# Mutating a nanobody against a bacterial nuclease-like protein

The target is a bacterial Phage-Barnase-EndoU-ColicinE5/D-RelE like nuclease 2 domain-containing protein.

Target sequence: MAFSVNGVPIRLTRERWFHIVENHDELAGRYDDVLSTIENPDLILQGYGGALLAVRGMGRLRYLVVVYKELSSDDGFVLSAYFTRKIDRRKAIWKRSS

Starting nanobody, numbered sequentially: QVQLVESGGGLVQVGGSLRLSCVVSGSIDDFYTFGWYRQAPGKRREMVADIDSDGETEYAGSVKGRFTISRDNAKKTSYLQMNNVKPEDTGVYYCRLLFEEFYWGQGTQVTVSS

Predicted structure:
């Protein structure tokens, strides 16, 4: 479980984590990176269907993106996660103060 | 509801060429990465090539110089041009989007015969 920047508890179940790794095998062994990205992102992007994308730089050419939803002030969950070279900064709705 | 449909697979002779296509249907913008992956029997699915929204590409070392990925955003389509194919290129080729949810195509079989 991780608390979002809005203080919402975001669940990542074992079954969801297995599904994520099954579809993105490069994430194997990075469970803690996924949780820490939710808690301390570099920025958050507005996604489709009310999803939020927590983003953290992972080195020169890569971002870790964690896709999650806030269902209420007391409940949320992780949908997916993946690495990418590019993010759409035009969709940023939150940015970490330097 | 985003769907991916691969086409263009089939039988090809060693040294020959084949072009695969992947069409995206559904309402999304163009800010995503197309990826092509392949899986031979008994092996893990492996990355072949990808192309991001700006047209920048990356290739697996085993296909560099032989395969070319491209995209046509107006048609929501990615192409994988496979040239000088080898027996080790045999497998099911999958298209994917690197986007918010898991989007994979059904796969298209490529069989390289000698």
């Amino acid at each position: 479980m991780a608390f979002s920047v809005n203080g919402v508890p975001i669940r990542l179940t074992r079954e969801r984590w297995f599904h994520i790794v099954e579809n993105h095998d490069e994430l194997a062994g990075r469970y803690d990176d996924v949780l820490s990205t939710i808690e301390n992102p570099d920025l958050i992007l507005q996604g489709y269907g009310g999803a939020l994308l927590a983003v953290r730089g992972m080195g020169r050419l890569r971002y870790l993106v964690v896709v999650y939803k806030e269902l209420s002030s007391d409940d949320g969950f992780v949908l997916s996660a993946y690495f990418t070279r590019k993010i759409d900064r035009r969709k940023a709705i939150w940015k970490r103060s330097s | 509801q985003v769907q991916l449909v691969e086409s263009g697979g089939g039988l090809v002779q060693v040294g020959g060429s084949l072009r695969l296509s992947c069409v995206v249907s559904g309402s999304i913008d163009d800010f995503y990465t197309f990826g092509w992956y392949r899986q031979a029997p008994g092996k893990r699915r492996e990355m072949v090539a990808d192309i991001d929204s700006d047209g920048e590409t990356e290739y697996a070392g085993s296909v560099k110089g032989r395969f070319t990925i491209s995209r046509d955003n107006a048609k929501k389509t990615s192409y994988l041009q496979m040239n000088n194919v080898k027996p080790e290129d045999t497998g099911v080729y999958y298209c994917r989007l690197l986007f918010e949810e898991f989007y994979w195509g059904q796969g298209t079989q490529v069989t390289v015969s000698s």

None of these binders was made or tested, so every structure and binding effect is a prediction.

## 1. F99G

The binder's Phe99, in CDR3, rests against the target's Tyr48 and hydrogen-bonds through its backbone to Tyr82. What does F99G do?

Prediction: Modelled binding is greatly reduced, and the starting design remains the running best. No reliable complex emerges, probably because glycine removes the aromatic contact and loosens the loop.

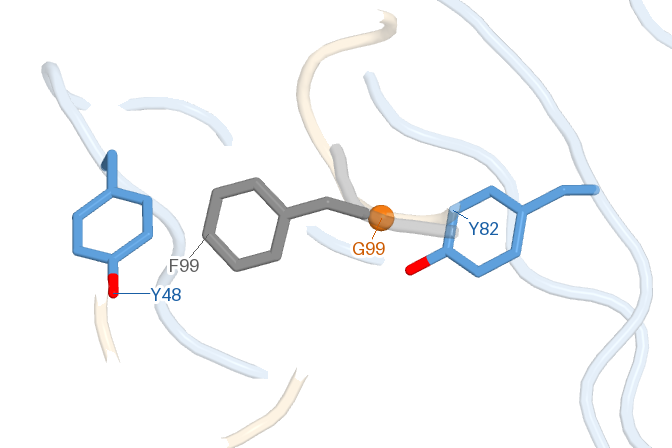
F99G, with the old side chain gray, the new residue orange, and target Tyr48 and Tyr82 blue. Only one of the repeated predictions is pictured each time, with dashes for its possible hydrogen bonds; only those that persist from model to model count as bonds in the text.

## 2. I28T and E101L

The binder's Ile28 (CDR1) grazes target Tyr48, while its Glu101 (CDR3) has no lasting contact. How do I28T and E101L fare together?

Prediction: The pair is expected to hurt badly. The binder's placement becomes uncertain, which such sparse contacts do not explain.

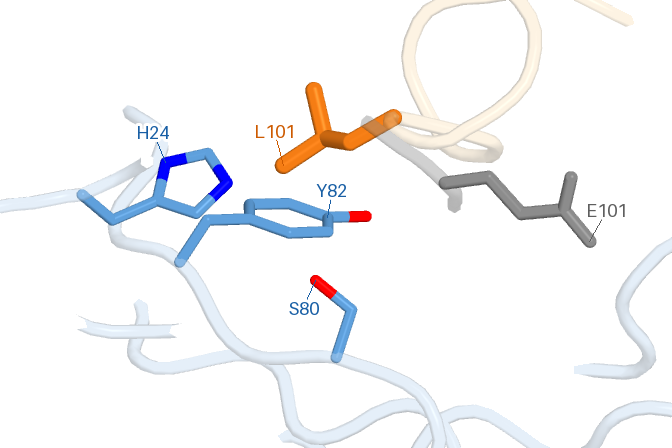
E101L with target His24, Ser80 and Tyr82.

## 3. R96N

Arg96 in CDR3 hydrogen-bonds to the target's His24 and Asn23 backbone. What follows from R96N?

Prediction: The variant is far less likely to bind, by the model. It finds no dependable position; asparagine may be too short to reach arginine's partners.

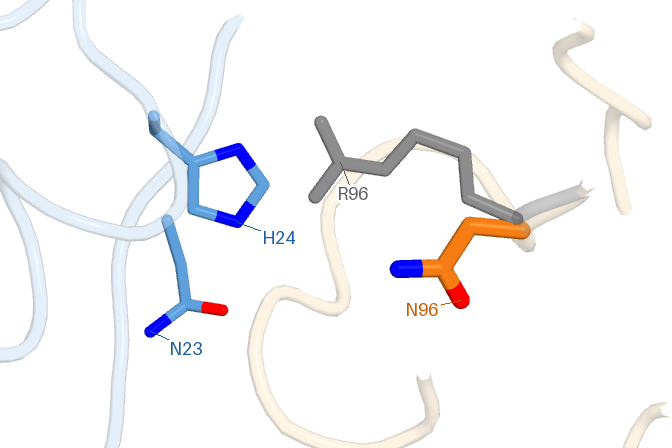
R96N overlaid on the earlier pose, with target Asn23 and His24.

## 4. E100W

Glu100 in CDR3 lies against the target's Gly47, Tyr48, Leu53 and Val67, and hydrogen-bonds to the Tyr48 backbone. What does E100W change?

Prediction: Expected binding falls sharply. No clear bound arrangement appears. Tryptophan cannot accept that hydrogen bond as a carboxylate can, and its bulk may crowd the site.

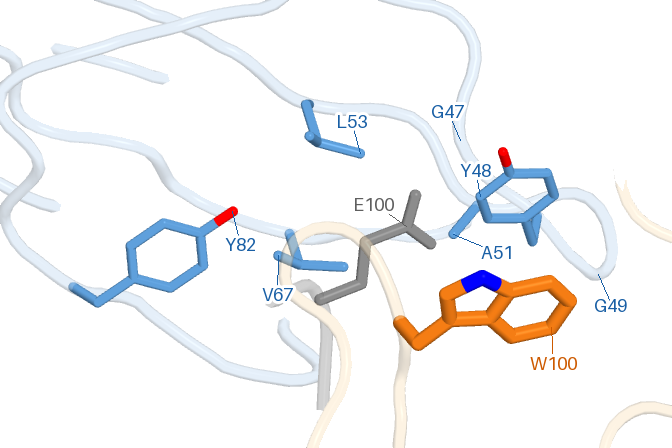
E100W with target Gly47, Tyr48, Leu53 and Val67.

## 5. F102V

Phe102 in CDR3 contacts the target's His19, Ile20, Asn23, His24 and Ser80. How does F102V compare?

Prediction: Computed binding is essentially unchanged, and the mutation is not kept. Valine retains only His24, and hydrogen bonds elsewhere to target Asn23, Tyr82 and Arg85 disappear. The ring's broad coverage appears dispensable.

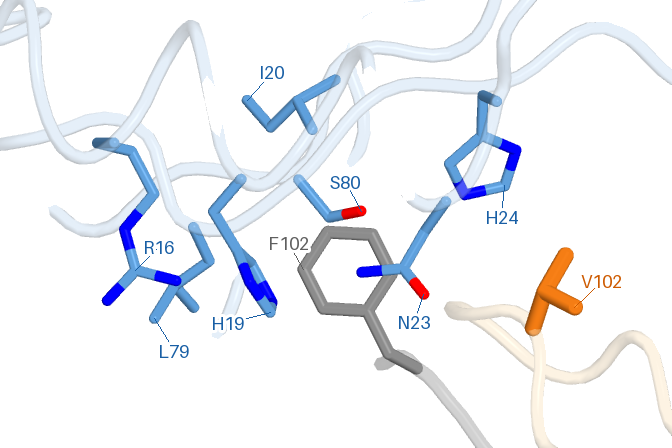
F102V with target His19, Ile20, Asn23, His24 and Ser80.

## 6. R96Y

The binder's Arg96 still bonds to target Asn23 and His24. What happens with R96Y?

Prediction: Modelled binding drops steeply. The complex is left uncertain. Since both asparagine and tyrosine fare poorly, arginine's reach and charged hydrogen-bond donors probably matter more than size alone.

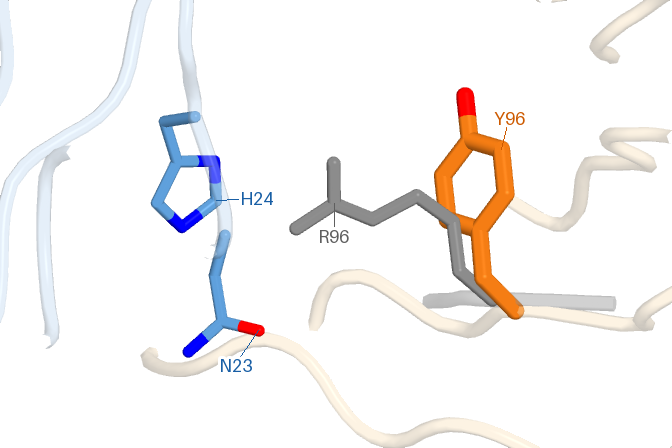
R96Y with target Asn23 and His24.

## 7. F31L

Phe31 in CDR1 lies along the target's Lys86, Ile87 and Asp88. What is the effect of F31L?

Prediction: This mutation is expected to hurt greatly. The model cannot place the binder securely. Leucine is also hydrophobic, so this stretch seems to need a broad, flat ring.

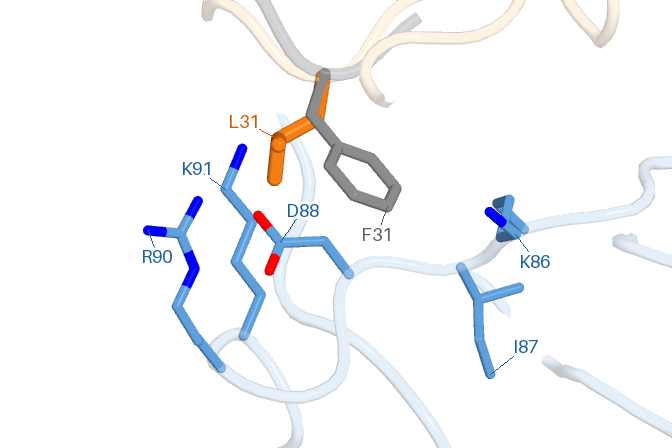
F31L overlaid on the earlier pose, with target Lys86, Ile87 and Asp88.

## 8. D29E and F31S

Asp29 in CDR1 hydrogen-bonds to the target's Tyr48 and forms a salt bridge with Lys91, near the like-charged Asp88. Binder Phe31 covers target Lys86 to Asp88. What do D29E and F31S do?

Prediction: Binding becomes much less likely, by the model. No trustworthy complex results. Losing the ring is a plausible cause, though the longer acid may contribute.

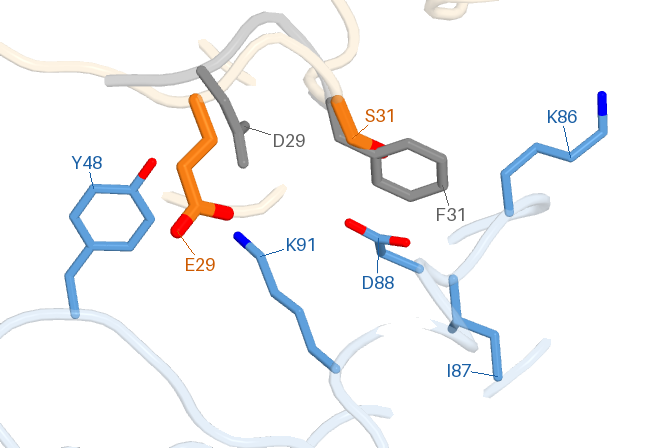
D29E and F31S overlaid on the earlier pose, with target Tyr48, Lys86, Asp88 and Lys91.

## 9. T33E and I51N

Neither Thr33 (CDR1) nor Ile51 (CDR2) touches the target consistently. How do T33E and I51N fare?

Prediction: Computed binding is improved, and this variant becomes the running best. Binder Glu33 brushes target Thr84 and Arg85, while binder Asn51 has no regular partner. The binder's Ser27, Glu100 and Phe102 gain contacts with target Tyr48, Lys91 and Tyr82, respectively, although CDR2 loses some with Arg85 and Lys86. An acid near Arg85 may help, but neither mutation is isolated.

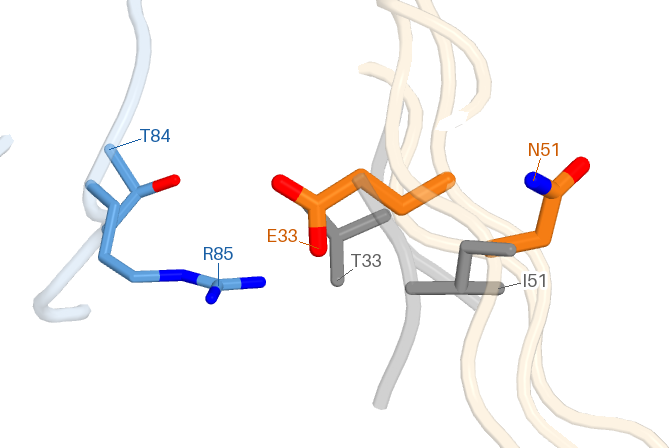
T33E and I51N with target Thr84 and Arg85.

## 10. D29L and L98I

Binder Asp29 pairs with the target's Lys91 near Asp88, and Leu98 in CDR3 leans on target Tyr82. What follows from D29L and L98I?

Prediction: A large loss of binding is expected. The binder has no settled placement. The missing charge, isoleucine's different branching, or both could be responsible.

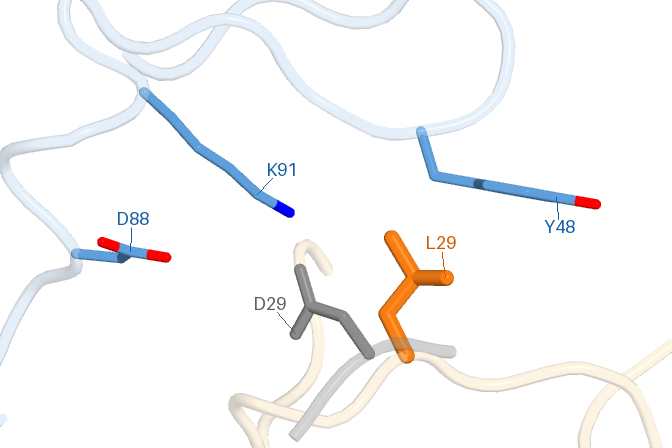
D29L with target Tyr48, Asp88 and Lys91.

## 11. L98D

Binder Leu98 sits against target Tyr82. What does L98D do?

Prediction: Modelled binding is severely reduced. No convincing complex forms, perhaps because a short, charged side chain is costly to bury against an aromatic ring.

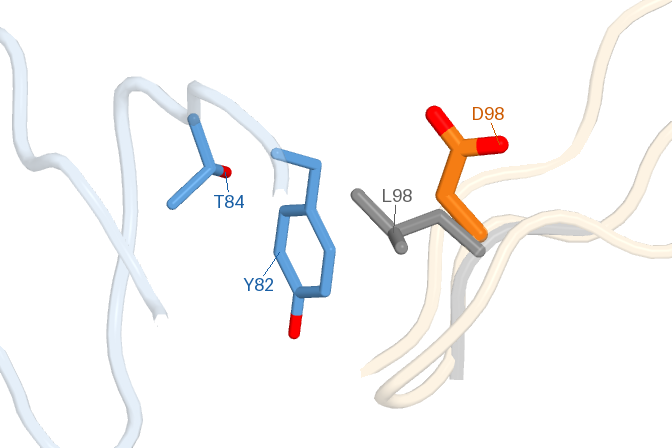
L98D with target Tyr82 and Thr84.

## 12. E101G

In the running best, Glu101 only skims target Ser80 and Tyr82. How does E101G compare?

Prediction: The mutation is expected to help and joins the running best. Glycine lightly touches target Val67, Ser80 and Tyr82. Binder Asp29 now rests on target Tyr48, and framework Trp104 settles against target Asn23, hydrogen-bonding to its backbone. Removing a little-used side chain may let the loop seat better.

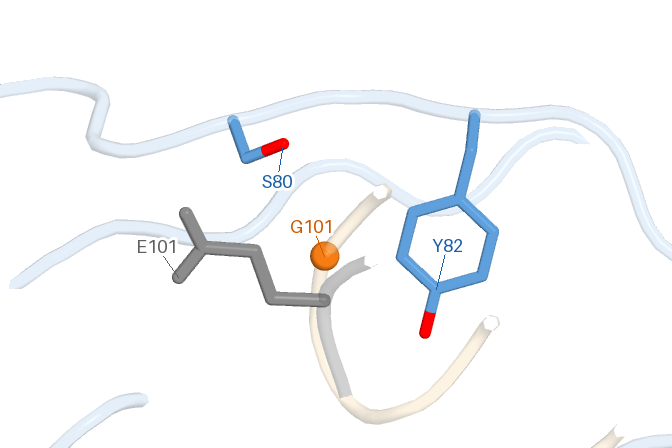
E101G with target Ser80 and Tyr82.

## 13. E100H and G101T

Binder Glu100 contacts the target's Gly47, Tyr48 and Leu53, hydrogen-bonds to Tyr48 and Tyr82, and pairs with Lys91. Binder Gly101 grazes target Val67, Ser80 and Tyr82. What do E100H and G101T change?

Prediction: The variant is much less likely to bind, by the model. Histidine keeps the packing and the Tyr82 bond but loses the Tyr48 bond and the salt bridge; threonine skims Val67 and Ser80. New salt bridges to target Arg85 and Arg90 apparently cannot offset the lost carboxylate, a stiffer loop, or both.

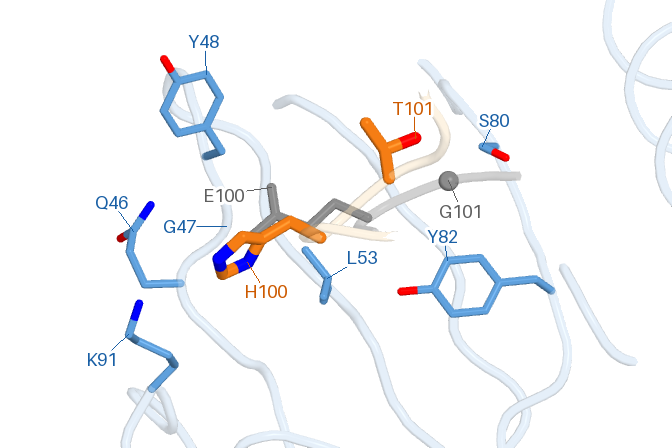
E100H and G101T with target Gly47, Tyr48, Leu53, Tyr82 and Lys91.

## 14. F31N and E56Y

Binder Phe31 covers target Lys86 to Asp88, and Glu56 in CDR2 forms a salt bridge with that lysine. What happens with F31N and E56Y?

Prediction: Computed binding is far weaker. Asparagine merely brushes target Lys86 and Asp88, and tyrosine lies against target Arg85. Binder positions 52 and 56 lose their bridges to Lys86, although Asp52 gains one to Arg85. Poorer packing and charge pairing may both contribute.

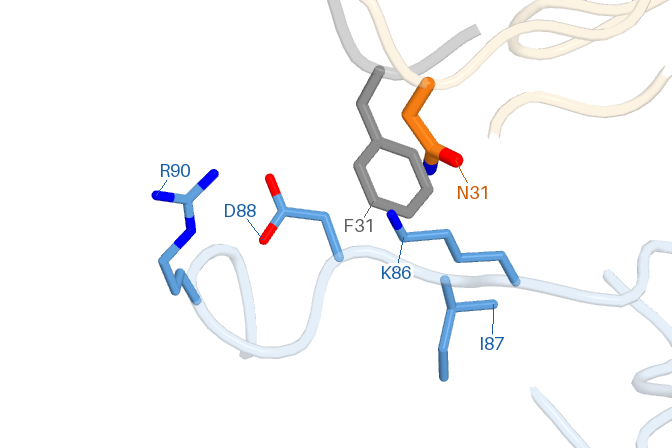
F31N with target Lys86, Ile87, Asp88 and Arg90.

## 15. G101Y and F102K

Binder Gly101 skims target Val67, Ser80 and Tyr82, while binder Phe102 meets target Asn23 and His24. How do G101Y and F102K fare?

Prediction: Together they are expected to hurt severely. The binding position is unresolved. Valine was tolerated at 102, so added charge there or bulk at 101 seems a likelier cause than the missing ring.

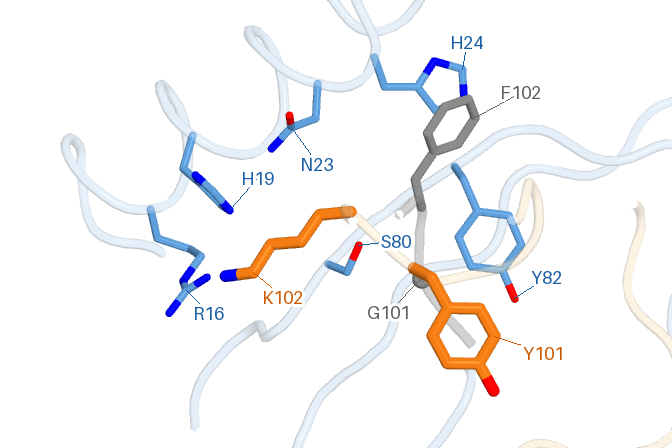
G101Y and F102K overlaid on the earlier pose, with target Asn23, His24, Ser80 and Tyr82.

## 16. F34I

Phe34 in CDR1 makes no sustained target contact. What is the effect of F34I?

Prediction: Modelled binding improves, making this the running best. Isoleucine also stays off the target. Binder Asp52 gains a salt bridge to target Arg85, while binder Asp29 and Glu100 lose packing against target Tyr48. The effect is presumably indirect, and the contacts do not settle its cause.

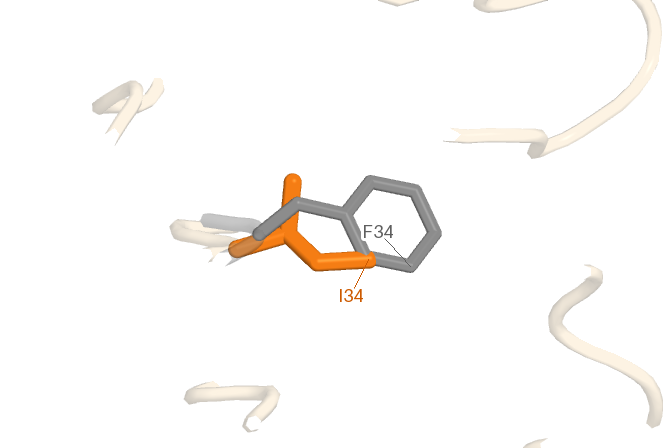
F34I, with no target residue near enough to draw.

## 17. S27I and F31L

In CDR1, Ser27 touches target Tyr48, and Phe31 spans target Lys86 to Asp88. What follows from S27I and F31L?

Prediction: Expected binding is greatly reduced. Isoleucine loses touch with the target, leucine keeps only Asp88, and binder Asp52 and Glu56 lose their salt bridges. F31L alone hurt earlier, so it may account for much of this.

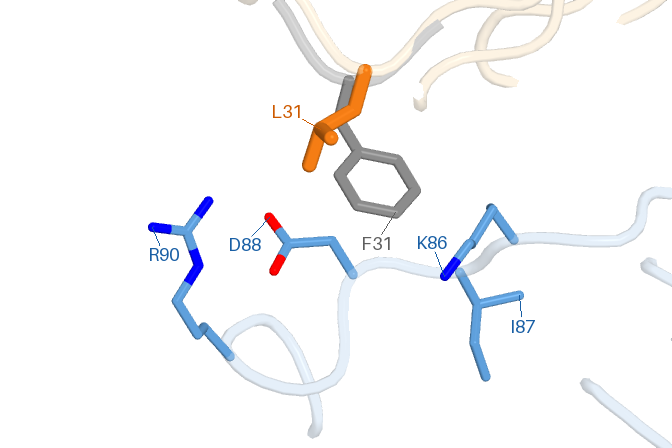
F31L with target Lys86, Ile87, Asp88 and Arg90.

## 18. S27V and F31K

With binder Ser27 still on target Tyr48 and binder Phe31 along target Lys86 to Asp88, what do S27V and F31K do?

Prediction: The model makes binding far less likely. Valine has no lasting contact, lysine only grazes target Arg90, and binder Glu100 loses its bridge to target Lys91. A positive charge probably suits this basic stretch poorly, though S27V may share the blame.

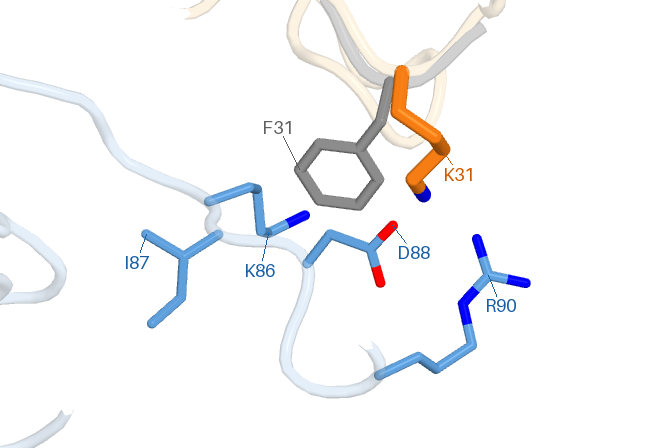
F31K with target Lys86, Ile87, Asp88 and Arg90.

## The final design and what the target wants

The overall best carries T33E, F34I, I51N and E101G. Its interface is confidently modelled, and its predicted binding is greatly improved over the start.

Final sequence: QVQLVESGGGLVQVGGSLRLSCVVSGSIDDFYEIGWYRQAPGKRREMVADNDSDGETEYAGSVKGRFTISRDNAKKTSYLQMNNVKPEDTGVYYCRLLFEGFYWGQGTQVTVSS

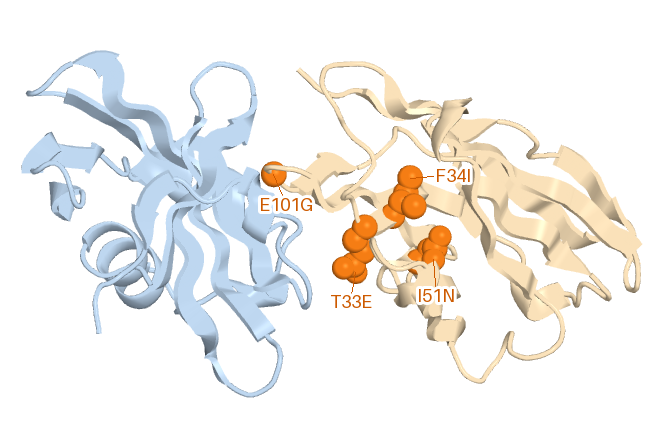
The final complex, with the target pale blue, the binder pale orange and the mutated side chains as orange spheres.

The predictions favor a binder with aromatic rings at 31, against target Lys86 to Asp88, and at 99, against target Tyr48, plus leucine at 98 against target Tyr82. They also favor acids facing the target's basic residues: binder Asp52, Asp54 and Glu56 around Arg85 and Lys86, and binder Asp29 and Glu100 at Lys91. The binder's Ser27 and Trp104 add contacts with target Tyr48 and Asn23, respectively.

Within the binder, arginine is preferred at 96, although it has no steady contact in the final complex. Glycine suits 101, and 102 tolerated a smaller hydrophobic residue in the starting design. The predictions argue against removing the rings at 31 and 99, putting an acid at 98, or replacing Glu100 with a ring. Every predicted gain comes from positions with little or no direct contact, leaving the main interface residues in place.